The target is a bacterial YgjP-like metallopeptidase domain-containing protein, shown here in full or as a single domain: MQVVINQDEPLVFQQGQFRLIKDEIKNAPEHFKAFYKTKLQKKLQSRLKQYQSKMKEQPSEIRVMELQNRWGSCTSKGVINFHWKCAMLPLSVLDYVIVHELAHLENKNHSPVFWRTVEKVMPNYEEAKTWLKFNGAGMSL

The binder is a nanobody, a single antibody domain of 115 residues, which started as: EVQLVESGGGLVQAGESLRLSCAASGSLSRIIIMGWYRQPPGKQREGVAAIDIEDMTVYAESVKGRFAISKANAKNTVYLQMNSLRPEDTAVYYCKVYTLAPDYWGQGTQVTVSS

This is the structural model for those sequences.
């Protein structure tokens, strides 16, 4: 008899694949959140590769999870995290969040070099940045 | 600021039906998902059903086949048709509207199903 250990974890992108990492079992309602994590995973799978190929640095891991007041984050070890609510963004805005976090692999600060990296990959990024300013209700990047 | 007005709760006998509605109004940002949650007596609040802007639906396993969620986009209104009600469906039912941030909760409406 095999015992299934029920763990509610974020979706993790490793070696070109997403897998579920369960770390949110105590959040209710769990089934709705899991649905939207999966929806975001599908969006990321179709959209991430095109921007990754344009970057000098590559992420070590990509996760879909609950974040505290952030749309995304990038750790010093190259782990990029996306808030599961990114599934609700217009696709052009989701693309901007993707490019923004990928650009942090090369530059951790929002310096002129950082923004030149973003603009080189996504020349129209200002539209999405403005959209988040007015519609993102104080969540940061 | 978004205001949610819930209606349709009440007391019914097992096997009967109720229809809940929740209308969202106010300074509406983009509403992405509308849904229903419930809190049974002495238990944690749990999800019941949700519908997104692409009309994708999700249901709690305990209500599949008995409950149906729908929406009227022109009215920013979500409905929950509850059929074949059981005593274990007794709960305070809450409307939840997901925007990017924040999410909004209704005040709740009591549904009581007697044997």
């Amino acid at each position: 008899m095999q015992v299934v250990i029920n763990q509610d974890e974020p979706l993790v992108f490793q070696q070109g694949q997403f897998r579920l990492i369960k770390d949110e079992i105590k959040n209710a309602p769990e089934h709705f959140k899991a649905f939207y994590k999966t929806k975001l995973q599908k969006k990321l799978q179709s959209r991430l590769k095109q921007y990754q190929s344009k970057m000098k640095e590559q992420p070590s891991e990509i996760r879909v999870m609950e974040l505290q007041n952030r749309w995304g984050s990038c750790t010093s070890k190259g782990v990029i995290n996306f808030h599961w609510k990114c599934a609700m963004l217009p696709l052009s805005v989701l693309d901007y969040v993707i490019v923004h976090e990928l650009a942090h692999l090369e530059n951790k600060n929002h310096s002129p070099v950082f923004w030149r990296t973003v603009e080189k990959v996504m020349p129209n990024y200002e539209e999405a940045k403005t959209w988040l300013k007015f519609n993102g209700a104080g969540m940061s990047l | 600021e978004v205001q949610l007005v819930e209606s349709g709760g009440g007391l019914v006998q097992a096997g009967e039906s109720l229809r809940l509605s929740c209308a969202a109004s106010g300074s509406l940002s983009r509403i992405i998902i509308m849904g229903w949650y419930r809190q049974p007596p002495g238990k944690q609040r749990e999800g019941v059903a949700a519908i997104d802007i692409e009309d994708m639906t999700v249901y709690a396993e305990s209500v599949k086949g008995r409950f149906a969620i729908s929406k009227a986009n022109a009215k920013n209104t979500v409905y929950l048709q509850m059929n074949s009600l059981r005593p274990e469906d007794t709960a305070v039912y809450y409307c939840k509207v997901y925007t990017l941030a924040p999410d909004y909760w209704g005040q709740g409406t009591q549904v009581t199903v007697s044997s």

Numbering runs sequentially along each chain and follows no antibody scheme. The complexes and the binding effects described here were all computed; none was measured.

The site on the target is built mostly from helices. One part is a greasy, aromatic patch made by Phe32, Phe35 and Tyr36, with Lys39 and Lys43 close by. Another is formed by Trp84, Lys85, Met88 and Trp131, and the loop residues Pro29, Asn69, Trp71, Leu89, Ala137 and Met139 fill in the edges. The surface is therefore hydrophobic but dotted with positive charge.

The starting nanobody met it with all three binding loops. In CDR1, Ile32 lay against target Met88 and Ile33 against Tyr36. In CDR2, Ala50 and Val58 covered Phe32, Met56 covered Phe35, and Glu54 formed a salt bridge with Lys39. In CDR3, Tyr98 sat on Trp84, Leu100 reached Trp71, Met88 and Trp131, Ala101 touched Met139, and Asp103 formed a salt bridge with Lys85. Framework Tyr37 rested on Pro29.

The first round combined two CDR3 replacements, Leu100Gly/Pro102Val. The predicted effect was negative, and the starting design remained the running best. Leu100 had covered target Trp71, Met88 and Trp131, while Pro102 only grazed Ala137. The new complex could not be placed reliably. Glycine has no side chain to cover those residues, which probably hurt, though the pair was not separated.

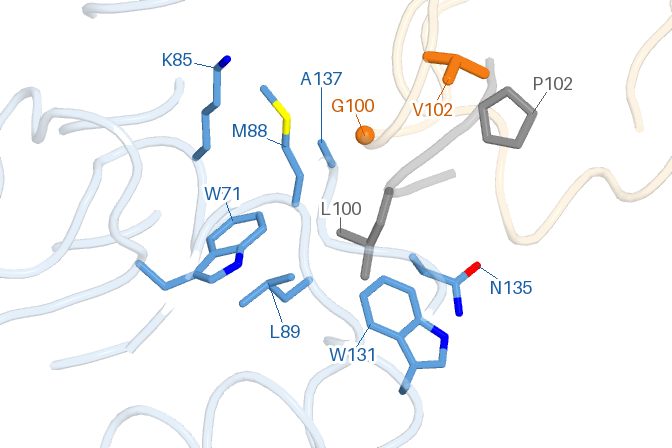
Leu100Gly/Pro102Val near target Trp71, Met88, Trp131 and Ala137, with the old side chains in gray, the new ones in orange and the target's residues in blue. Here and below, any dashes link polar atoms that lie close in one sampled model; the text counts only contacts that most of the models share.

The second round tried Ile33Met/Tyr98Asn on the same starting design. Its predicted effect was negative, so neither replacement was kept. Ile33 had rested on target Tyr36 and Tyr98 on Trp84; no dependable placement replaced them. Asparagine is polar and lacks tyrosine's aromatic ring, a plausible handicap beside a tryptophan. Methionine is still hydrophobic, so its share is unclear.

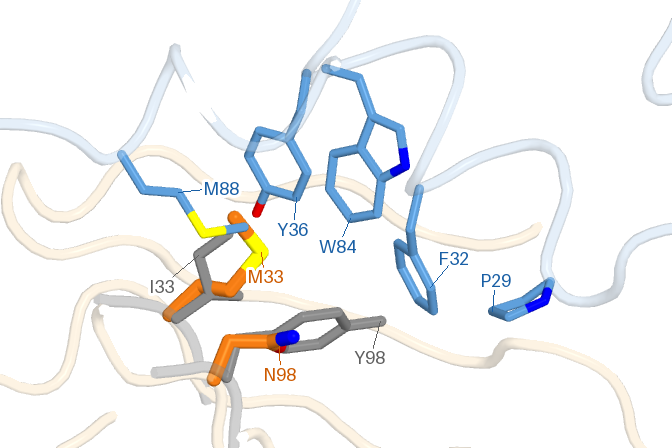
Ile33Met/Tyr98Asn laid onto the earlier design's placement, near target Tyr36 and Trp84.

Next came Ile33Val/Leu100Arg, again on the starting design. This too was predicted to have a negative effect, and the running best stood. Ile33 had touched target Tyr36, and Leu100 had filled the space by Trp71, Met88 and Trp131. Arginine put a positive charge where a greasy side chain had been, which probably suited the spot poorly, but the modelled interface was too uncertain to show how.

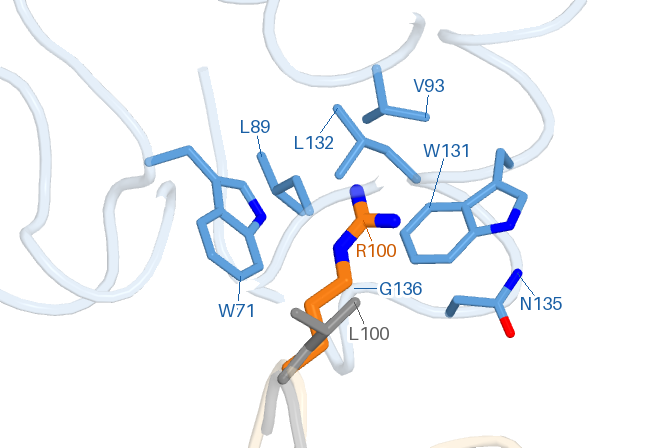
Leu100Arg laid onto the earlier design's placement, near target Trp71, Leu89 and Trp131.

In the fourth round, the replacements were Ile33Leu/Asp52Trp. The predicted effect was negative, leaving the starting design in place. Ile33 had met target Tyr36, and Asp52 in CDR2 had made only slight contact with the same residue. Leucine is as greasy as isoleucine, whereas tryptophan swaps a small, charged side chain for a bulky, uncharged one. That second change may have mattered more, but the model offered no firm contacts to confirm it.

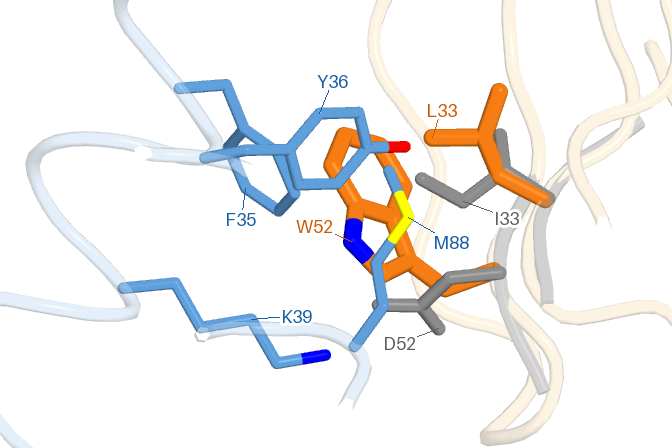
Ile33Leu/Asp52Trp laid onto the earlier design's placement, near target Tyr36, Lys39 and Met88.

Met56Glu/Tyr98Asn followed, one replacement in CDR2 and one in CDR3. The predicted effect was about neutral, and the running best was not changed. Met56 had covered target Phe35, and Tyr98 had covered Trp84. Glutamate's negative charge might have been welcome near Lys39 and so offset a loss at position 98, but the uncertain placement leaves that as a guess.

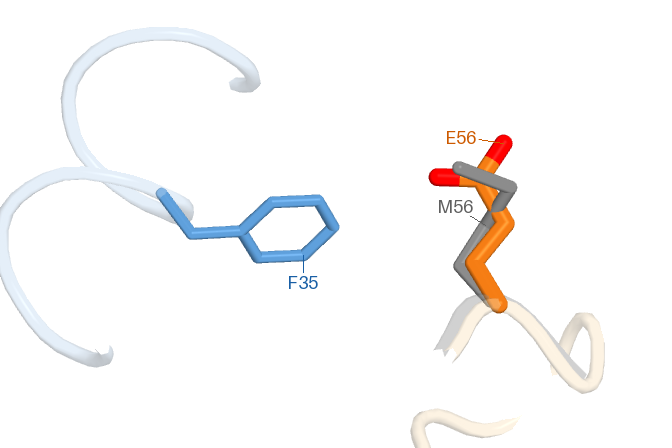
Met56Glu laid onto the earlier design's placement, near target Phe35.

The sixth round paired Arg30Asp in CDR1 with Ala101Val in CDR3. A negative effect was predicted, and both were dropped. Arg30 had no steady partner on the target, and Ala101 lay against Met139. Valine is only a little larger than alanine and just as hydrophobic, while aspartate reverses the charge at position 30. The contacts do not say which was at fault.

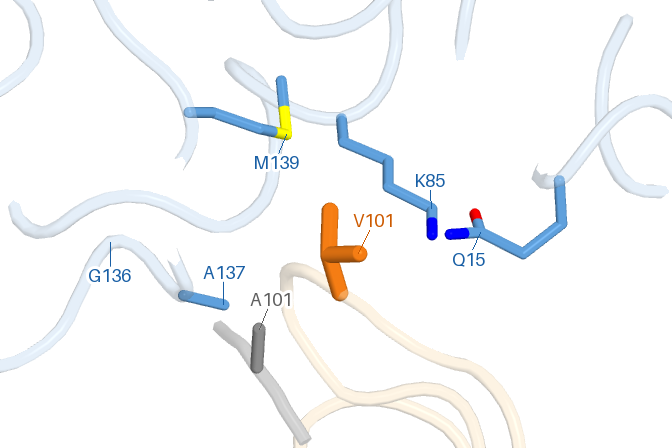
Ala101Val near target Lys85, Ala137 and Met139.

Arg30Leu/Ile32Gln, both in CDR1, came next. The predicted effect was close to neutral, so the starting design still led. Neither Arg30 nor its leucine replacement held a steady contact, and Gln32 stayed against target Met88 just as Ile32 had. With the local contacts essentially preserved, a flat result is unsurprising.

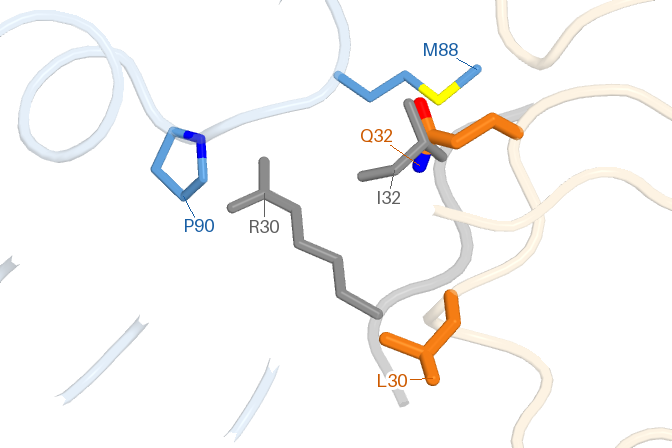
Arg30Leu/Ile32Gln near target Met88 and Pro90.

Two CDR2 replacements, Ala50Phe/Asp52Leu, made up the following round. For this pair the predicted effect was negative, and the running best was retained. Ala50 had sat against target Phe32, and Asp52 had lightly touched Tyr36. Phenylalanine is far bulkier than alanine and may not have fitted, while leucine removed a negative charge near Lys39. No trustworthy arrangement emerged to weigh one against the other.

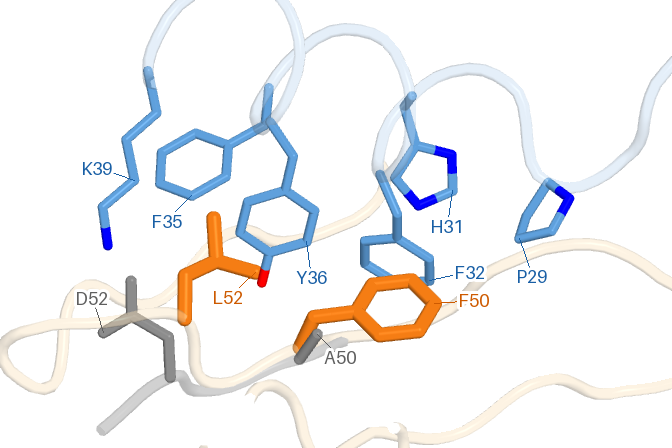
Ala50Phe/Asp52Leu laid onto the earlier design's placement, near target Phe32, Tyr36 and Lys39.

Round nine joined Asp52Trp to Pro102Trp. Its predicted effect was negative, and the starting design carried on. Both original residues made only slight contact, Asp52 with target Tyr36 and Pro102 with Ala137. Two large aromatic side chains were probably hard to accommodate at once, although the model did not settle on an interface that would show a clash.

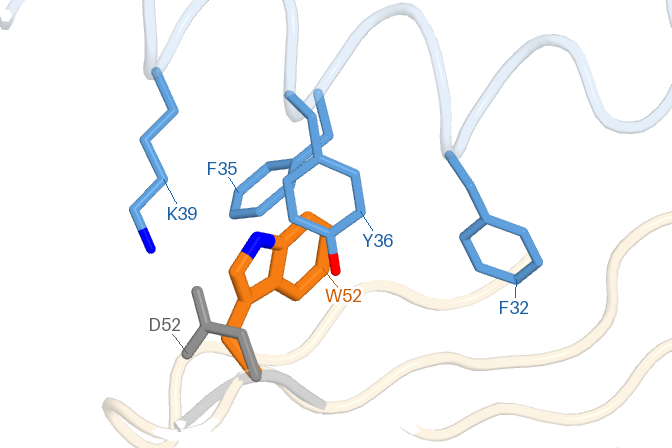
Asp52Trp laid onto the earlier design's placement, near target Tyr36 and Lys39.

Ala50Ser/Tyr98Arg was then tried. The predicted effect was negative, and neither replacement was adopted. Ala50 had touched target Phe32, and Tyr98 had covered Trp84. Serine is a small change, though a polar one. Arginine gives up the aromatic ring and adds positive charge close to Lys85, a likely source of repulsion, but the new contacts could not be resolved.

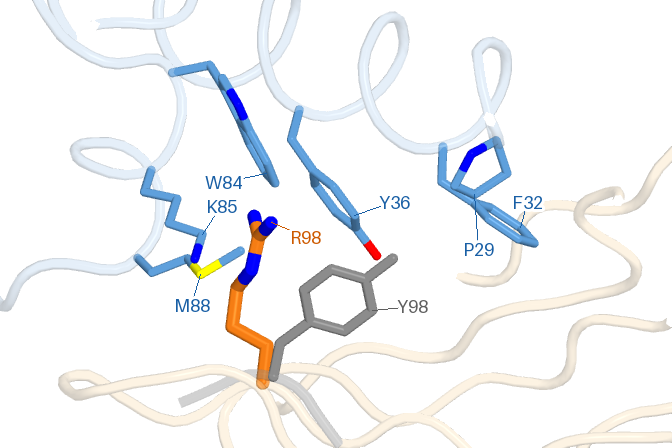
Tyr98Arg laid onto the earlier design's placement, near target Trp84, Lys85 and Met88.

The eleventh round introduced Met56Ser/Ala101Gln. Here the predicted effect was positive and large, and the double variant became the running best. Met56 had covered target Phe35; Ser56 instead formed a hydrogen bond to Lys39. Gln101 kept Ala101's contact with Met139 and added a hydrogen bond to Asn69. The whole binder also shifted: Arg30 gained Trp131, Ile32 gained Lys85 and Asp52 gained Met88, while Leu100 lost Met88. The added polar contacts may have helped, but the shift and the pairing prevent credit going to either replacement.

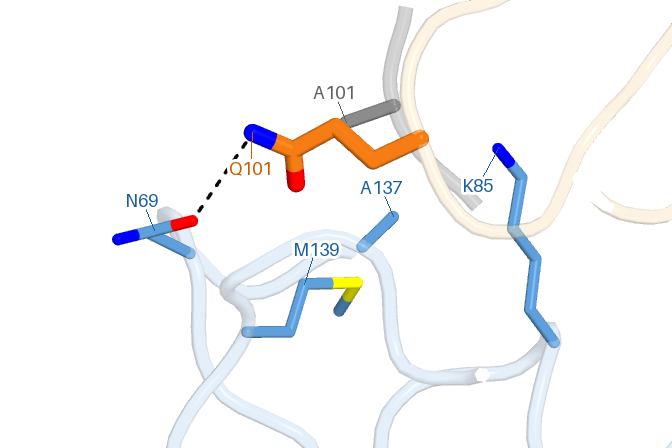
Met56Ser/Ala101Gln, focused on Ala101Gln near target Asn69 and Met139, with the old binder laid onto the new placement.

Built on that new design, Asp52Ser/Val58Asn was predicted to have a large negative effect, and the running best kept Asp52 and Val58. Asp52 now had a hydrogen bond to target Tyr36, a salt bridge with Lys39 and contact with Met88; Val58 covered Phe32 and Phe35. Serine has no charge to pair with lysine, and asparagine is polar where valine was greasy. Both losses are plausible causes, though the variant's own contacts were not reliable.

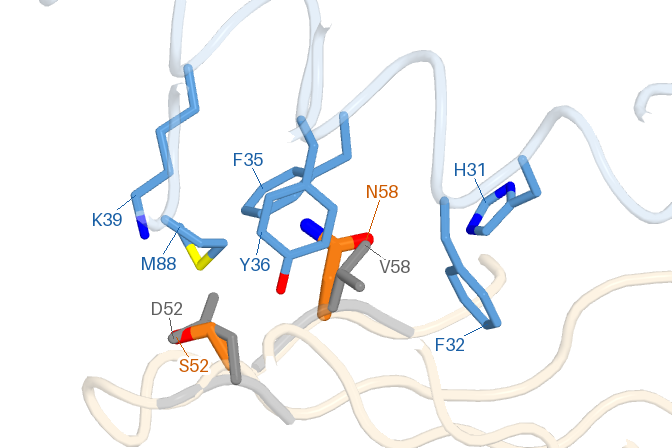
Asp52Ser/Val58Asn laid onto the earlier design's placement, near target Phe32, Phe35, Tyr36 and Lys39.

Leu100Phe/Gln101Ala came next, the second replacement restoring the starting residue. The predicted effect was positive, and the pair was carried forward alongside Ser56. Leu100 had touched target Trp71 and Trp131; Phe100 touched both and also Met88 and Leu89, while the backbone hydrogen bond to Lys85 remained. Ala101 kept Met139 but lost the hydrogen bond to Asn69, and Arg30 lost Trp131. The larger aromatic side chain probably covered more of the greasy surface, enough to outweigh those losses.

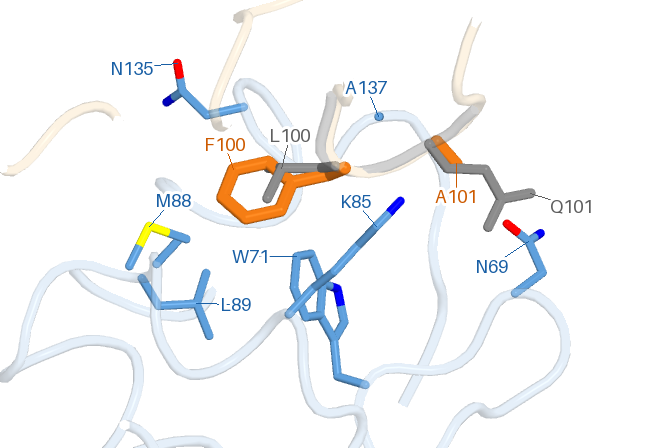
Leu100Phe/Gln101Ala near target Asn69, Trp71, Met88 and Leu89.

The following round tested Thr99Met/Phe100Leu, returning position 100 to leucine. A large negative effect was predicted, and Thr99 and Phe100 stayed. Met99 kept the backbone hydrogen bond to target Lys85. Leu100 kept Trp71, Trp131 and its own backbone hydrogen bond, but lost Met88 and Leu89, while Arg30 regained Trp131. The smaller side chain's reduced coverage fits the direction of the result; the contacts do not account for its size, and Thr99Met may have contributed.

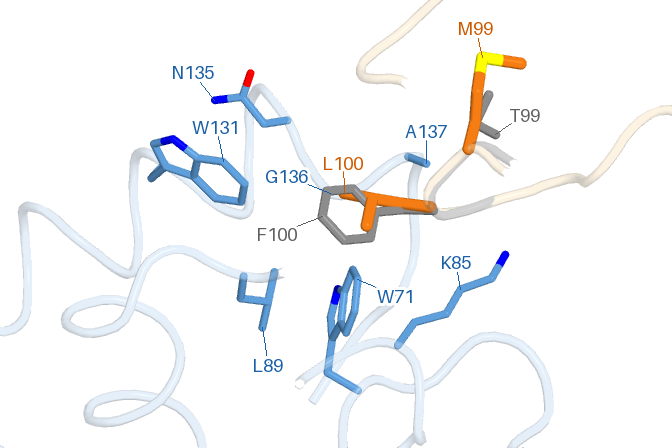
Thr99Met/Phe100Leu near target Trp71, Lys85, Leu89 and Trp131.

With Arg30Glu/Asp52Asn, the predicted effect was again negative and large, and the running best was unchanged. Arg30 had only brushed target Trp131 and Asn135, whereas Asp52 had a hydrogen bond to Tyr36 and lay against Met88. Asparagine is close to aspartate in size but uncharged, so losing the negative charge near Lys39 is a reasonable suspect. The reversed charge at position 30 is another.

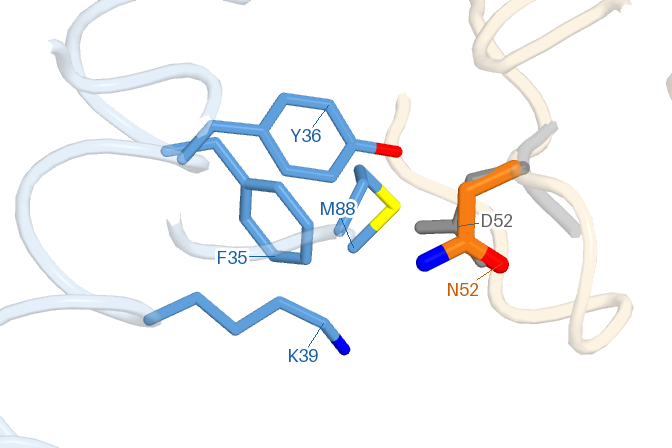
Asp52Asn laid onto the earlier design's placement, near target Tyr36, Lys39 and Met88.

Ile33Arg/Ser56Thr was the next pair. It had a large negative predicted effect and was set aside. Ile33 had rested on target Tyr36 and Trp84, and Ser56 had a hydrogen bond to Lys39. Threonine retains serine's hydroxyl group, so the long, charged arginine in a greasy spot looks the likelier problem, but no reliable interface was available to test that.

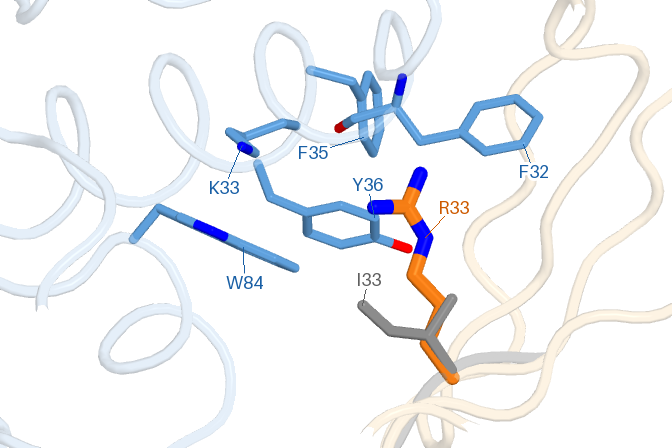
Ile33Arg laid onto the earlier design's placement, near target Tyr36 and Trp84.

Asp52Val/Val58Tyr then altered two CDR2 positions. The effect was predicted to be negative, and large, so the running best held. Asp52 had its hydrogen bond to target Tyr36, and Val58 covered Phe32 and Phe35. Valine cannot replace aspartate's charge or polarity, and tyrosine is much bulkier than valine. Either could have upset the fit; the model could not place the variant well enough to tell.

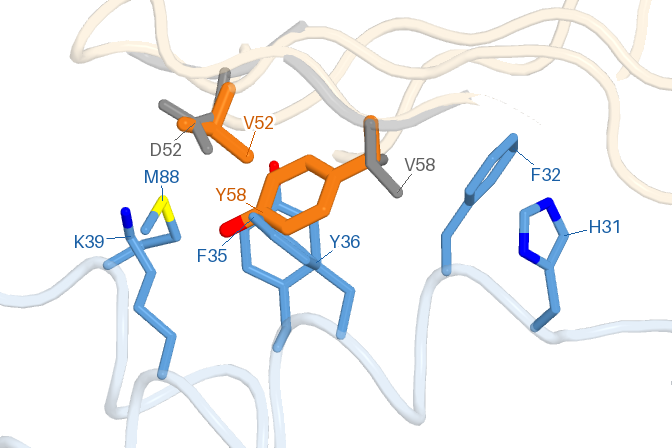
Asp52Val/Val58Tyr laid onto the earlier design's placement, near target Phe32, Phe35 and Tyr36.

The last round tried Ser56Leu/Val58Ala. Its predicted effect was negative, and the running best survived. Leu56 lay against target Phe35 and Lys39 but gave up Ser56's hydrogen bond to Lys39. Ala58 still touched Phe32 and Phe35, and Asp52 lost its hydrogen bond to Tyr36. The loss of two polar contacts probably outweighed the extra greasy one.

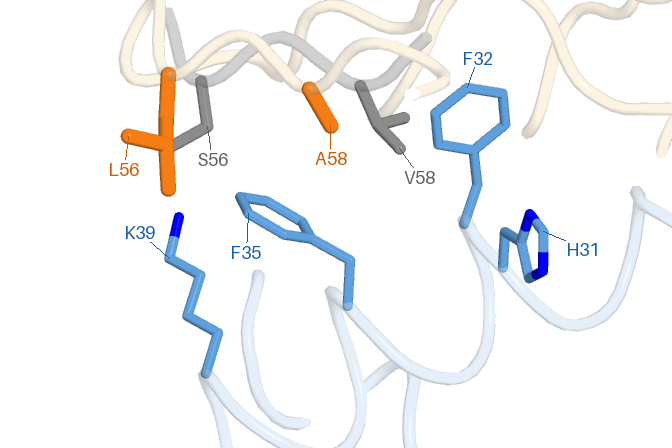
Ser56Leu/Val58Ala near target Phe32, Phe35 and Lys39.

The overall best was therefore the design from the Leu100Phe/Gln101Ala round, which differs from the start only by Met56Ser and Leu100Phe and has a large positive predicted effect relative to it: EVQLVESGGGLVQAGESLRLSCAASGSLSRIIIMGWYRQPPGKQREGVAAIDIEDSTVYAESVKGRFAISKANAKNTVYLQMNSLRPEDTAVYYCKVYTFAPDYWGQGTQVTVSS

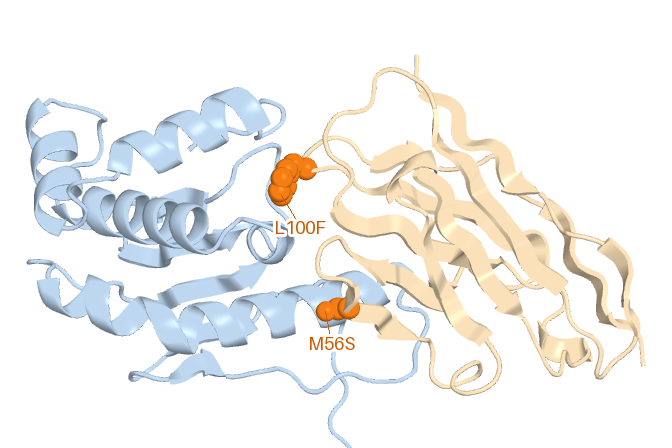
The whole final complex, with the target in pale blue, the binder in pale orange and the side chains that differ from the start as orange spheres.

For this target, the predictions favor a binder that covers the greasy surface while answering its lysines. At position 100, a large aromatic side chain looks best: phenylalanine reached target Trp71, Met88, Leu89 and Trp131, and pairs containing glycine, arginine or a return to leucine all fared worse. Position 33 appears to need isoleucine against Tyr36 and Trp84, since every pair that changed it lost ground, even with similar greasy residues. Tyrosine at 98 suits Trp84, though one pair with asparagine there came out neutral.

In CDR2, aspartate at 52 is the most consistent signal. Tryptophan, leucine, serine, asparagine and valine all came in losing pairs, and all lack its negative charge. Glu54 and Asp103, never varied, supply salt bridges to the target's lysines and are sensibly kept. A small polar serine at 56 accompanied the largest gain and bonds to Lys39. Small, greasy residues at 50 and 58 fit against Phe32, with valine at 58 also covering Phe35; bulkier or more polar choices there came in losing pairs.

What to avoid, on these predictions, is positive charge at 33, 98 or 100, acidic residues at 30, and the loss of aspartate at 52. Position 32 seems more tolerant, and glutamine at 101 is not essential once phenylalanine is at 100. Because replacements were always made in pairs, each of these preferences remains an inference that single changes could test.